# Side-chain edits at the interface of a nanobody and a RelE/ParE family toxin

Target, a bacterial type II toxin-antitoxin system RelE/ParE family toxin: MFSIEYYNEAVQRDILALPAPLLARYAGLTRRMTIDGPNLAEPHTKAFGDGLFELRLKATNGIARVFYCTLVGRRIVMLHGSVKKTQTTPVRHRRLAEIRMRNVKKC

Starting binder, a 117-residue nanobody (VHH): QVQLVESGGGLVQPGGSLRLSCAASRSISGIREVGWYRQAPGKERESVASHFVGGPPEYADSVKGRFTISRDNAKNTVYLQMNSLKPEDTAVYYCTTWDLTSFRDSWGQGTQVTVSS

Here is the predicted structure of the unmutated complex.
């Protein structure tokens, strides 16, 4: 069984401000992650290596992405969430998530 | 952490109806997601119905059109209305909540539903 936590209060606030249809997807997928682990496979998750993952939220009102990582002890940390207004700009969001992953792993 | 207690299960003939209730130990007006799961003997626990506030309810394909999830915040109660019941609906039914701030769930003890001639 996996546990999930937020990187900090700002990450929690940003993700939980997503529109309700996207949050419903987030709720269902995060609950599955506690049972099945961090990799729910495509189309729900993408693995980048080194324990970095992206949760893909898709609903009628748009799309969102939530980056997260795994730590020893079956722990998952939510690192960064964003609503996509366009198809692109993953580099900036992924880089922020990578920085935060390094920070939680040093602790 | 909220305590949940289910009631309303029982024995019913095929085609019949039951209404399950789930009483919560504290106010559910702030609980964003509620749901019903079921587990038949020898099977894995499966989602039956769920509702995240602000969105439409969601149902398993096997119960769509027959089951309805609802809540009454004044009574701190979540409901599952089950119509046109079939033998394959026989299971222990669990009320549950999922907290997106702590990533913790809460579960009732379950109520048995048996659909049999």
């Amino acid at each position: 069984m996996f546990s999930i936590e937020y990187y900090n209060e700002a990450v929690q606030r940003d993700i939980l401000a997503l529109p309700a249809p996207l949050l419903a997807r987030y709720a269902g997928l995060t609950r599955r992650m506690t049972i099945d682990g961090p990799n729910l496979a495509e189309p729900h998750t993408k693995a980048f290596g080194d324990g970095l993952f992206e949760l893909r939220l898709k609903a009628t009102n748009g799309i969102a992405r939530v980056f997260y990582c795994t730590l020893v002890g079956r722990r998952i940390v939510m690192l960064h969430g964003s609503v996509k207004k366009t198809q692109t700009t993953p580099v900036r969001h992924r880089r922020l998530a990578e920085i935060r992953m390094r920070n939680v792993k040093k602790c | 952490q909220v305590q949940l207690v289910e009631s309303g299960g029982g024995l019913v003939q095929p085609g019949g109806s039951l209404r399950l209730s789930c009483a919560a130990s504290r106010s559910i007006s702030g609980i964003r997601e509620v749901g019903w799961y079921r587990q038949a003997p020898g099977k894995e626990r499966e989602s039956v119905a769920s509702h995240f506030v602000g969105g439409p309810p969601e149902y398993a394909d096997s119960v769509k059109g027959r089951f309805t999830i609802s809540r009454d915040n004044a009574k701190n109660t979540v409901y599952l209305q089950m119509n046109s019941l079939k033998p394959e609906d026989t299971a222990v039914y669990y009320c549950t909540t999922w907290d997106l701030t702590s990533f913790r769930d809460s579960w009732g003890q379950g109520t048995q539903v048996t659909v049999s001639s």

The site combined a helical surface of the target, spanning Gln12 to Thr34, with neighbouring strand residues, including Ile4, Glu5 and Tyr6. In the starting design, binder Phe52 in CDR2 lay against target Leu23, Ala24 and Ala27. From CDR3, Trp98 and Leu100 covered the surface around target Ala27, Phe103 reached the strand, and Thr96 and Asp105 engaged target Arg31.

Every structure and binding outcome was computed, and none was measured. Each round edited the best binder so far, called the template, and was compared with it. Residues were numbered sequentially along each chain, without an antibody numbering scheme.

## The helical face and target Arg31

In round 1, p.Phe52Arg with p.Asp105Glu was expected to weaken binding greatly. The variant could not be placed reliably on the target, so its contacts were unknown. Binder Phe52 had covered the nonpolar target residues Leu23, Ala24 and Ala27, which would offer arginine no countercharge, and binder Asp105 had formed a salt bridge with target Arg31. Either edit could have contributed, and neither was kept.

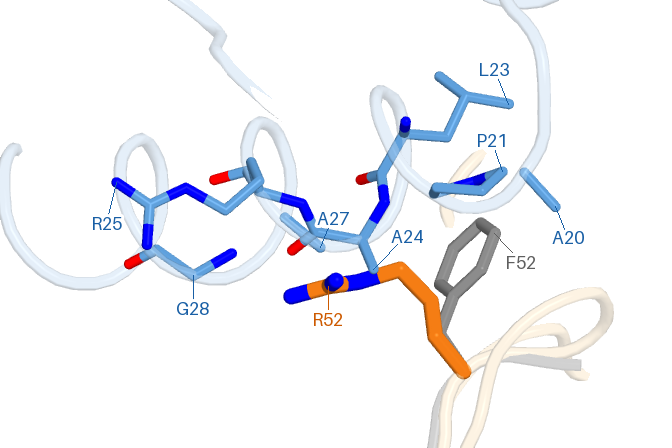
The p.Phe52Arg variant is laid onto the earlier pose near target Leu23, Ala24 and Ala27, with the old side chain gray, the new one orange and target residues blue. These views use one predicted model apiece and draw its polar contacts as dashes; the text goes by what most predictions agree on, which may be fewer bonds.

Round 2 introduced p.Glu33Tyr in CDR1, which, per the model, probably lowered affinity. The glutamate had only grazed target Ala27 and Gly28, whereas the tyrosine rested against Ala27. An aromatic ring would seem a reasonable cover for such small residues, so the contacts did not explain the decline. The template was unchanged.

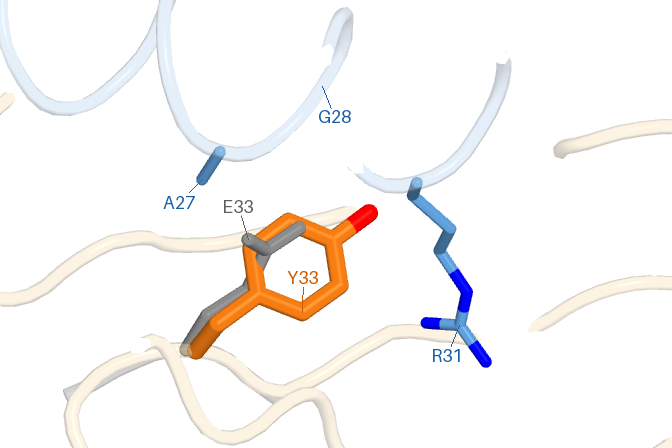
The p.Glu33Tyr edit is shown with target Ala27, Gly28 and Arg31.

Checked in silico in round 3, p.Asp105Glu alone looked like a downgrade. The glutamate preserved the salt bridge and also packed against target Arg31, but binder Thr96 lost both its hydrogen bond and its packing with that arginine. The extra methylene may have held the charge in a position less compatible with the neighbouring binder residues. Asp105 was retained.

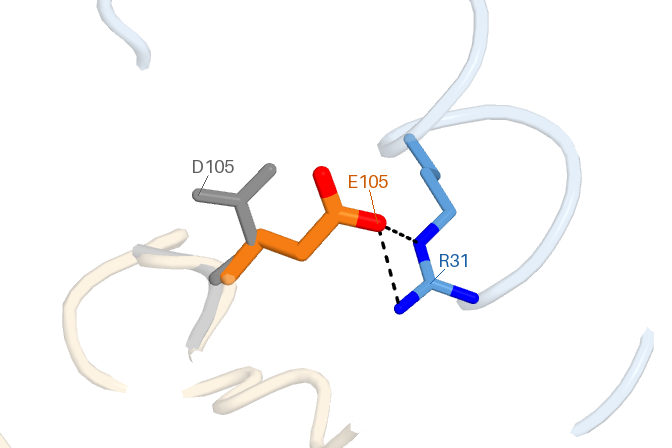
The p.Asp105Glu edit is shown beside target Arg31.

In round 4, p.Glu33Tyr combined with p.Gly55Ala was expected to improve binding. Binder Tyr33 again lay on target Ala27. In CDR2, Gly55 had skimmed target Ala20, while the alanine came lightly against Pro21 and Ala24 as well. Binder Trp107 also gained contact with target Arg31.

Comparison with round 2 showed that Ala55 made the difference when Tyr33 was present, perhaps by adding a methyl group near a nonpolar patch or by stiffening the loop. Whether it needed the tyrosine was not tested. Both edits entered the template.

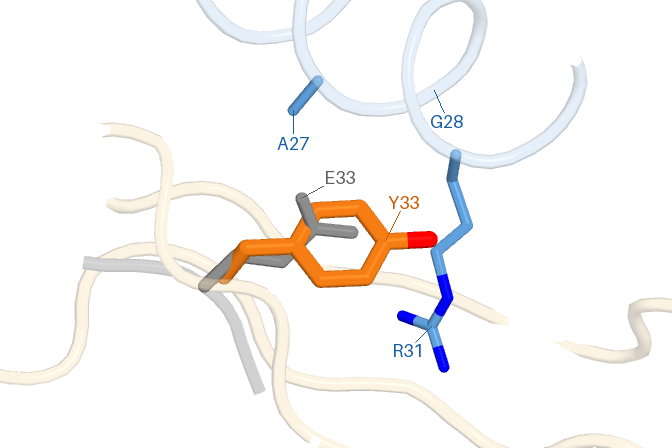
The p.Glu33Tyr edit of this pair is shown with target Ala27, Gly28 and Arg31.

## The CDR3 tip and the neighbouring loops

Round 5 combined p.Leu100Phe, p.Thr101Val and p.Ser102Thr, which, per the model, probably lowered affinity sharply. No dependable binding arrangement emerged. Binder Leu100 had fitted against target Leu16, Tyr26 and Ala27 while its backbone hydrogen-bonded to Tyr6, and Thr101 and Ser102 had made only glancing contacts. A rigid ring may have crowded the leucine's space, or the other edits may have altered the turn. The causes could not be separated, and all three edits were dropped.

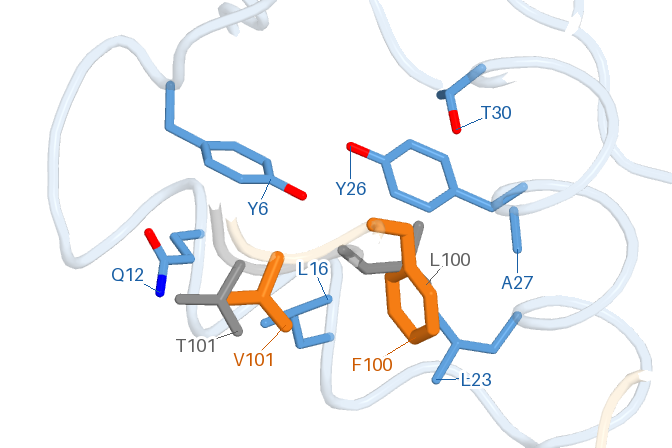
The p.Leu100Phe and p.Thr101Val edits are shown among target Tyr6, Gln12, Leu16, Tyr26 and Ala27.

The round 6 edit, p.Gly30Pro, looked neutral when checked in silico. Neither residue at this CDR1 position made lasting contact with the target. Proline restricts the backbone far more than glycine does, but the loop apparently tolerated that restriction without benefiting from it. The template kept its glycine.

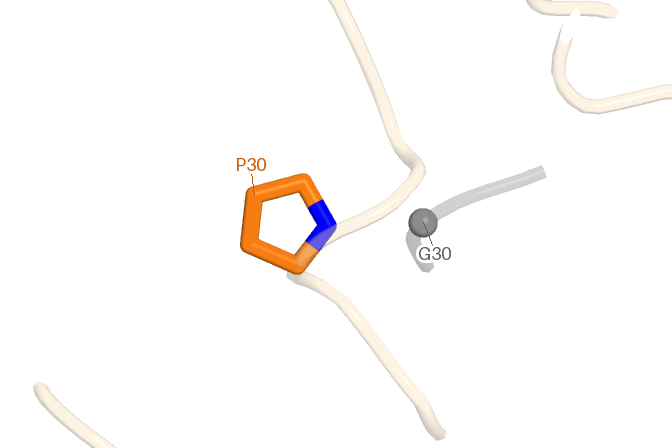
The p.Gly30Pro edit is shown with no target residue close enough to be drawn.

In round 7, p.Glu58Gln, p.Ser102Phe and p.Asp105Tyr together were expected to weaken binding severely. The model did not settle on a trustworthy complex. Binder Glu58 in CDR2 had formed a salt bridge with target Arg25, which neutral glutamine could not reproduce. Ser102 and Asp105 had only brushed target Ile4 and Arg31, respectively, in this template, and both became bulky aromatics. Lost charge and crowding were each plausible causes, and the edits were discarded.

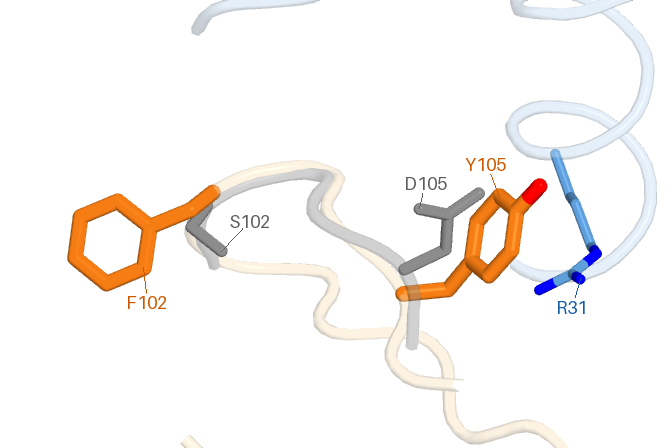
The p.Asp105Tyr and p.Ser102Phe edits are shown with target Arg31.

Round 8 tested p.Arg32Tyr in CDR1, which, per the model, probably did not alter affinity. Like the arginine, the tyrosine stayed at the fringe of target Leu16 and Leu23. A ring could suit these leucines better than a charged group, but it apparently sat too far away to matter. The template stayed as it was.

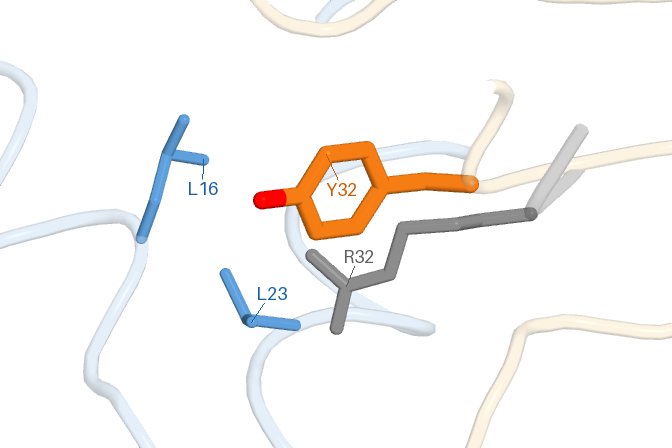
The p.Arg32Tyr edit is shown near target Leu16 and Leu23.

Checked in silico in round 9, p.Arg32Tyr with p.Phe52Leu and p.Pro57Ala looked like an upgrade. Binder Leu52 kept the phenylalanine's contacts with target Leu23 and Ala24 but gave up Ala27. Neither Tyr32 nor Ala57 touched the target consistently, and Pro57 had not done so either. Elsewhere, binder Tyr33 gained packing with target Gly28, Ala55 with Ala20, and Leu100 with Leu23, while Trp107 lost its contact with Arg31.

A smaller side chain at position 52, or a freer backbone at 57, may have let the loops settle closer to the helix. Since p.Arg32Tyr had been neutral alone, the CDR2 edits were the likelier contributors, although neither was isolated. All three were carried forward.

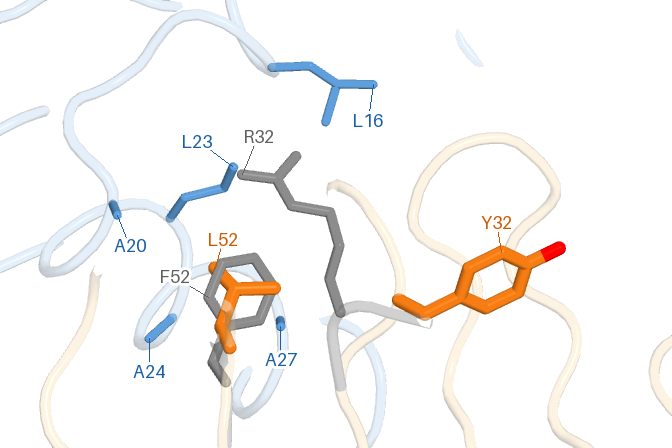
The p.Phe52Leu and p.Arg32Tyr edits are shown with target Leu16, Ala20, Leu23, Ala24 and Ala27.

## CDR3 between the strand and the helix

In round 10, p.Leu52Ile, p.Val53Ser and p.Phe103Ile were together expected to weaken binding greatly. The variant's position on the target was too uncertain to interpret. Binder Phe103 had spanned target Ile4, Glu5, Tyr6, Tyr26 and Thr30, a broad surface that isoleucine would probably cover less well. The other edits moved a branch point beside target Leu23 and Ala24 and placed a polar group near Ala20, so they could also have contributed. None was adopted.

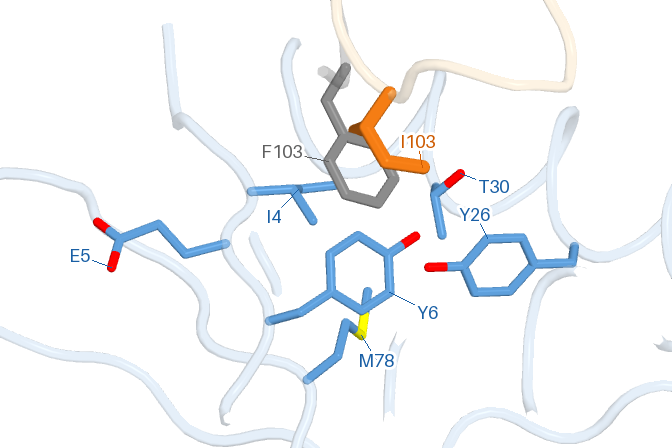
The p.Phe103Ile edit is shown with target Ile4, Glu5, Tyr6, Tyr26, Thr30 and Met78.

Round 11 paired p.Thr96Ile with p.Phe103Pro, which, per the model, probably lowered affinity by a wide margin. Binder Ile96 still touched target Arg31 but had no hydroxyl for the hydrogen bond. Pro103 reached target Ile4 and Tyr6 but left Glu5, Tyr26 and Thr30.

Other contacts shifted too. Binder Trp98 gained target Ile4 but lost its hydrogen bond to the Ala27 backbone, and Thr101 gained target Leu16. Binder Ala55 came away from target Ala20, and the salt bridge from Glu58 to target Arg25 disappeared. This pattern suggested that the whole binder had shifted, and the pair was not kept.

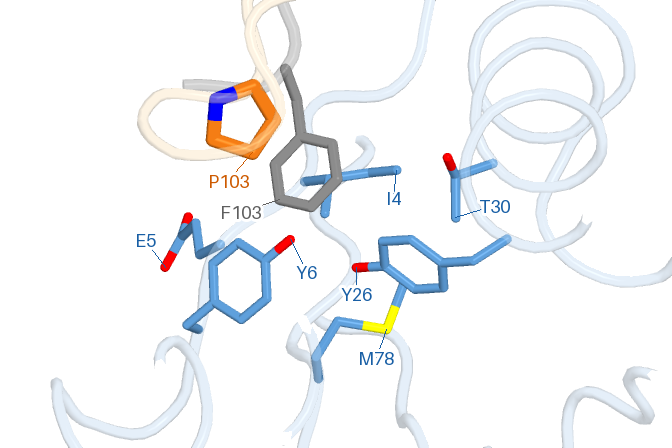
The p.Phe103Pro edit is shown with target Ile4, Glu5, Tyr6, Tyr26 and Thr30.

In round 12, p.Thr96Trp alone was checked in silico and looked like a major downgrade. The tryptophan lay against target Arg31 without the threonine's hydrogen bond. Binder Tyr33 lost contact with target Gly28, and Glu58 again lost its salt bridge to target Arg25. Together with round 11, this suggested that a small polar residue at position 96 helped seat the binder in a way that larger hydrophobic ones did not. Thr96 remained.

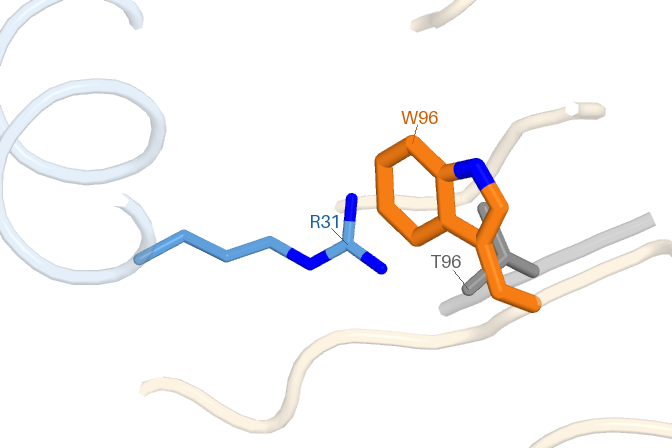
The p.Thr96Trp edit is shown beside target Arg31.

In round 13, p.Gly54Trp with p.Trp98Ser was expected to weaken binding drastically. The prediction yielded no credible bound structure. Binder Trp98 had covered target Ala27, Thr30, Arg31 and Thr34, hydrogen-bonding to Thr30 and the Ala27 backbone, and serine could hardly fill that space. Meanwhile, a large ring replaced Gly54 at the edge of target Ala20 and Pro21. Either a cavity or a clash could account for the result, and both edits were rejected.

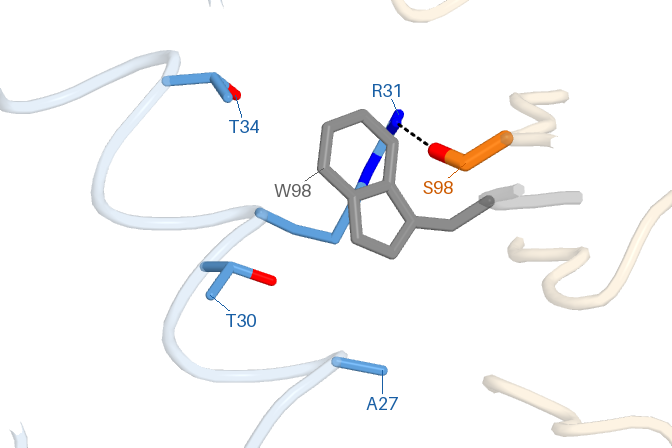
The p.Trp98Ser edit is shown with target Ala27, Thr30, Arg31 and Thr34.

Round 14 combined p.Glu58Asn, p.Thr97Met and p.Phe103Ile, which, per the model, probably caused a large drop in affinity. Again the binder could not be positioned with confidence. The edits removed the charge that paired with target Arg25, lengthened a side chain that had grazed target Arg31, and took the ring away from target Tyr6 and Tyr26. The result echoed rounds 7 and 10 without isolating any position, and the template was unchanged.

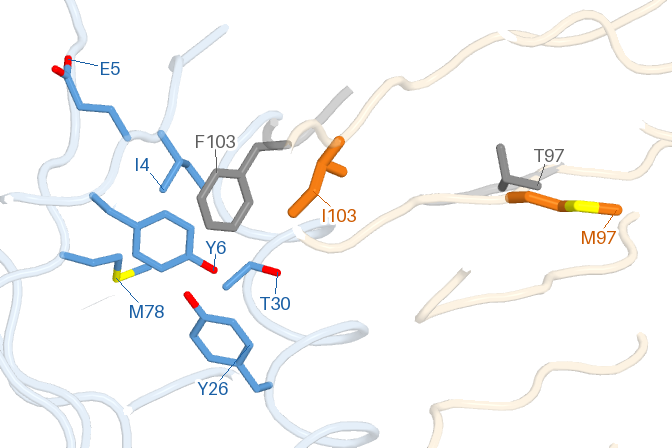
The variant carrying p.Phe103Ile and p.Thr97Met is laid onto the earlier pose near target Ile4, Tyr6, Tyr26 and Thr30.

## The flanks at target Leu16 and Arg31

Checked in silico in round 15, p.Ile31Tyr in CDR1 looked like an upgrade. The isoleucine had only just reached target Leu16, whereas the tyrosine packed against both Leu16 and Leu23. Binder Leu100 gave up its contact with target Leu16, and the backbone of Thr101 gained a hydrogen bond to target Gln12. The longer aromatic side chain probably covered the leucine patch more fully, reaching it as Tyr32 had not. The edit joined the template.

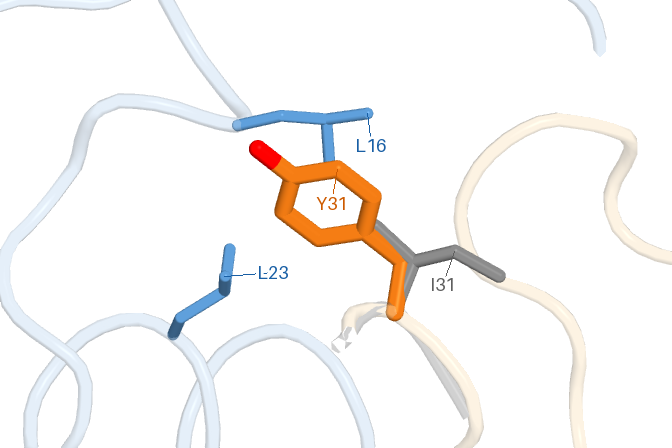
The p.Ile31Tyr edit is shown with target Leu16 and Leu23.

In round 16, p.Asp105Phe with p.Ser106Asp was expected to leave binding about as it was. Binder Phe105 packed against target Arg31 in place of the aspartate's salt bridge, and Thr96 lost its hydrogen bond to that arginine. Asp106 made no persistent contact, where the serine had brushed target Arg31. Contact between the ring and the arginine may have offset the lost polar interactions. The result also showed that losing the Thr96 hydrogen bond was not always costly, so that loss might not fully explain rounds 3, 11 and 12. Neither edit was kept.

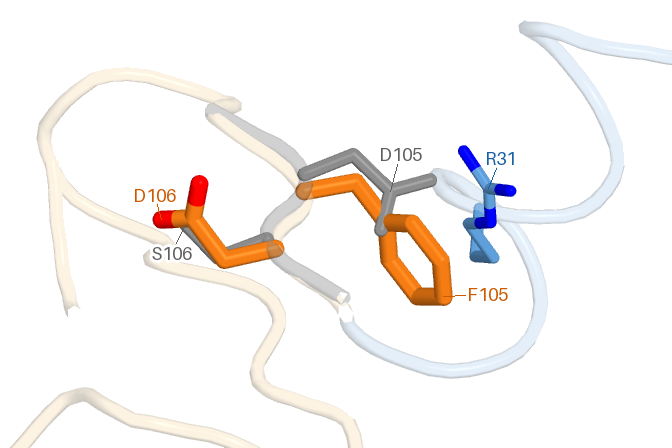
The p.Asp105Phe and p.Ser106Asp edits are shown with target Arg31.

## The resulting interface

The best design overall came from round 15 and carried p.Ile31Tyr, p.Arg32Tyr, p.Glu33Tyr, p.Phe52Leu, p.Gly55Ala and p.Pro57Ala. It was predicted to bind far better than the starting design, with a confidently modelled interface.

Final sequence: QVQLVESGGGLVQPGGSLRLSCAASRSISGYYYVGWYRQAPGKERESVASHLVGAPAEYADSVKGRFTISRDNAKNTVYLQMNSLKPEDTAVYYCTTWDLTSFRDSWGQGTQVTVSS

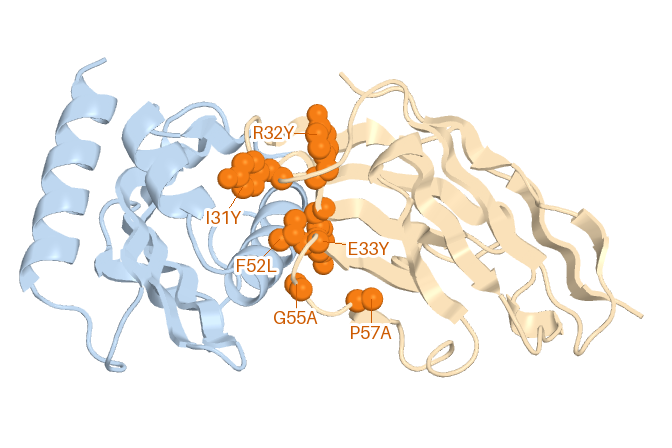
The whole final complex is shown with the target pale blue, the binder pale orange and the side chains that differ from the start as orange spheres.

The predictions favored close nonpolar coverage of the target helix by CDR1 and CDR2. The clearest single gain was binder Tyr31 on target Leu16 and Leu23. Leu52 on target Leu23 and Ala24, the small Ala55 on Ala20, and Tyr33 on Ala27 and Gly28 were favored within combinations, although Tyr33 was unfavorable alone. Binder positions 30 and 32 tolerated the single edits tried, without gain.

The predictions also favored the original CDR3. Binder Trp98 supplied a large, hydrogen-bonding ring at target Ala27 and Thr30. Leu100 gave an aliphatic fit against target Leu23, Tyr26 and Ala27, and Phe103 formed an aromatic bridge from the strand residues Ile4, Tyr6 and Met78 to the helix. The backbones of Leu100 and Thr101 bonded to target Tyr6 and Gln12, respectively. The target's arginines were met by the acidic Glu58 at Arg25, and by the small, polar Thr96 and the short, acidic Asp105 at Arg31, although Phe105 was tolerated alongside Asp106.

The predictions argued most directly against tryptophan at binder position 96 and glutamate at 105. On evidence from combined edits only, they also argued against shrinking Trp98 or Phe103, enlarging Gly54 or Leu100, neutralizing Glu58, or placing a charge at position 52.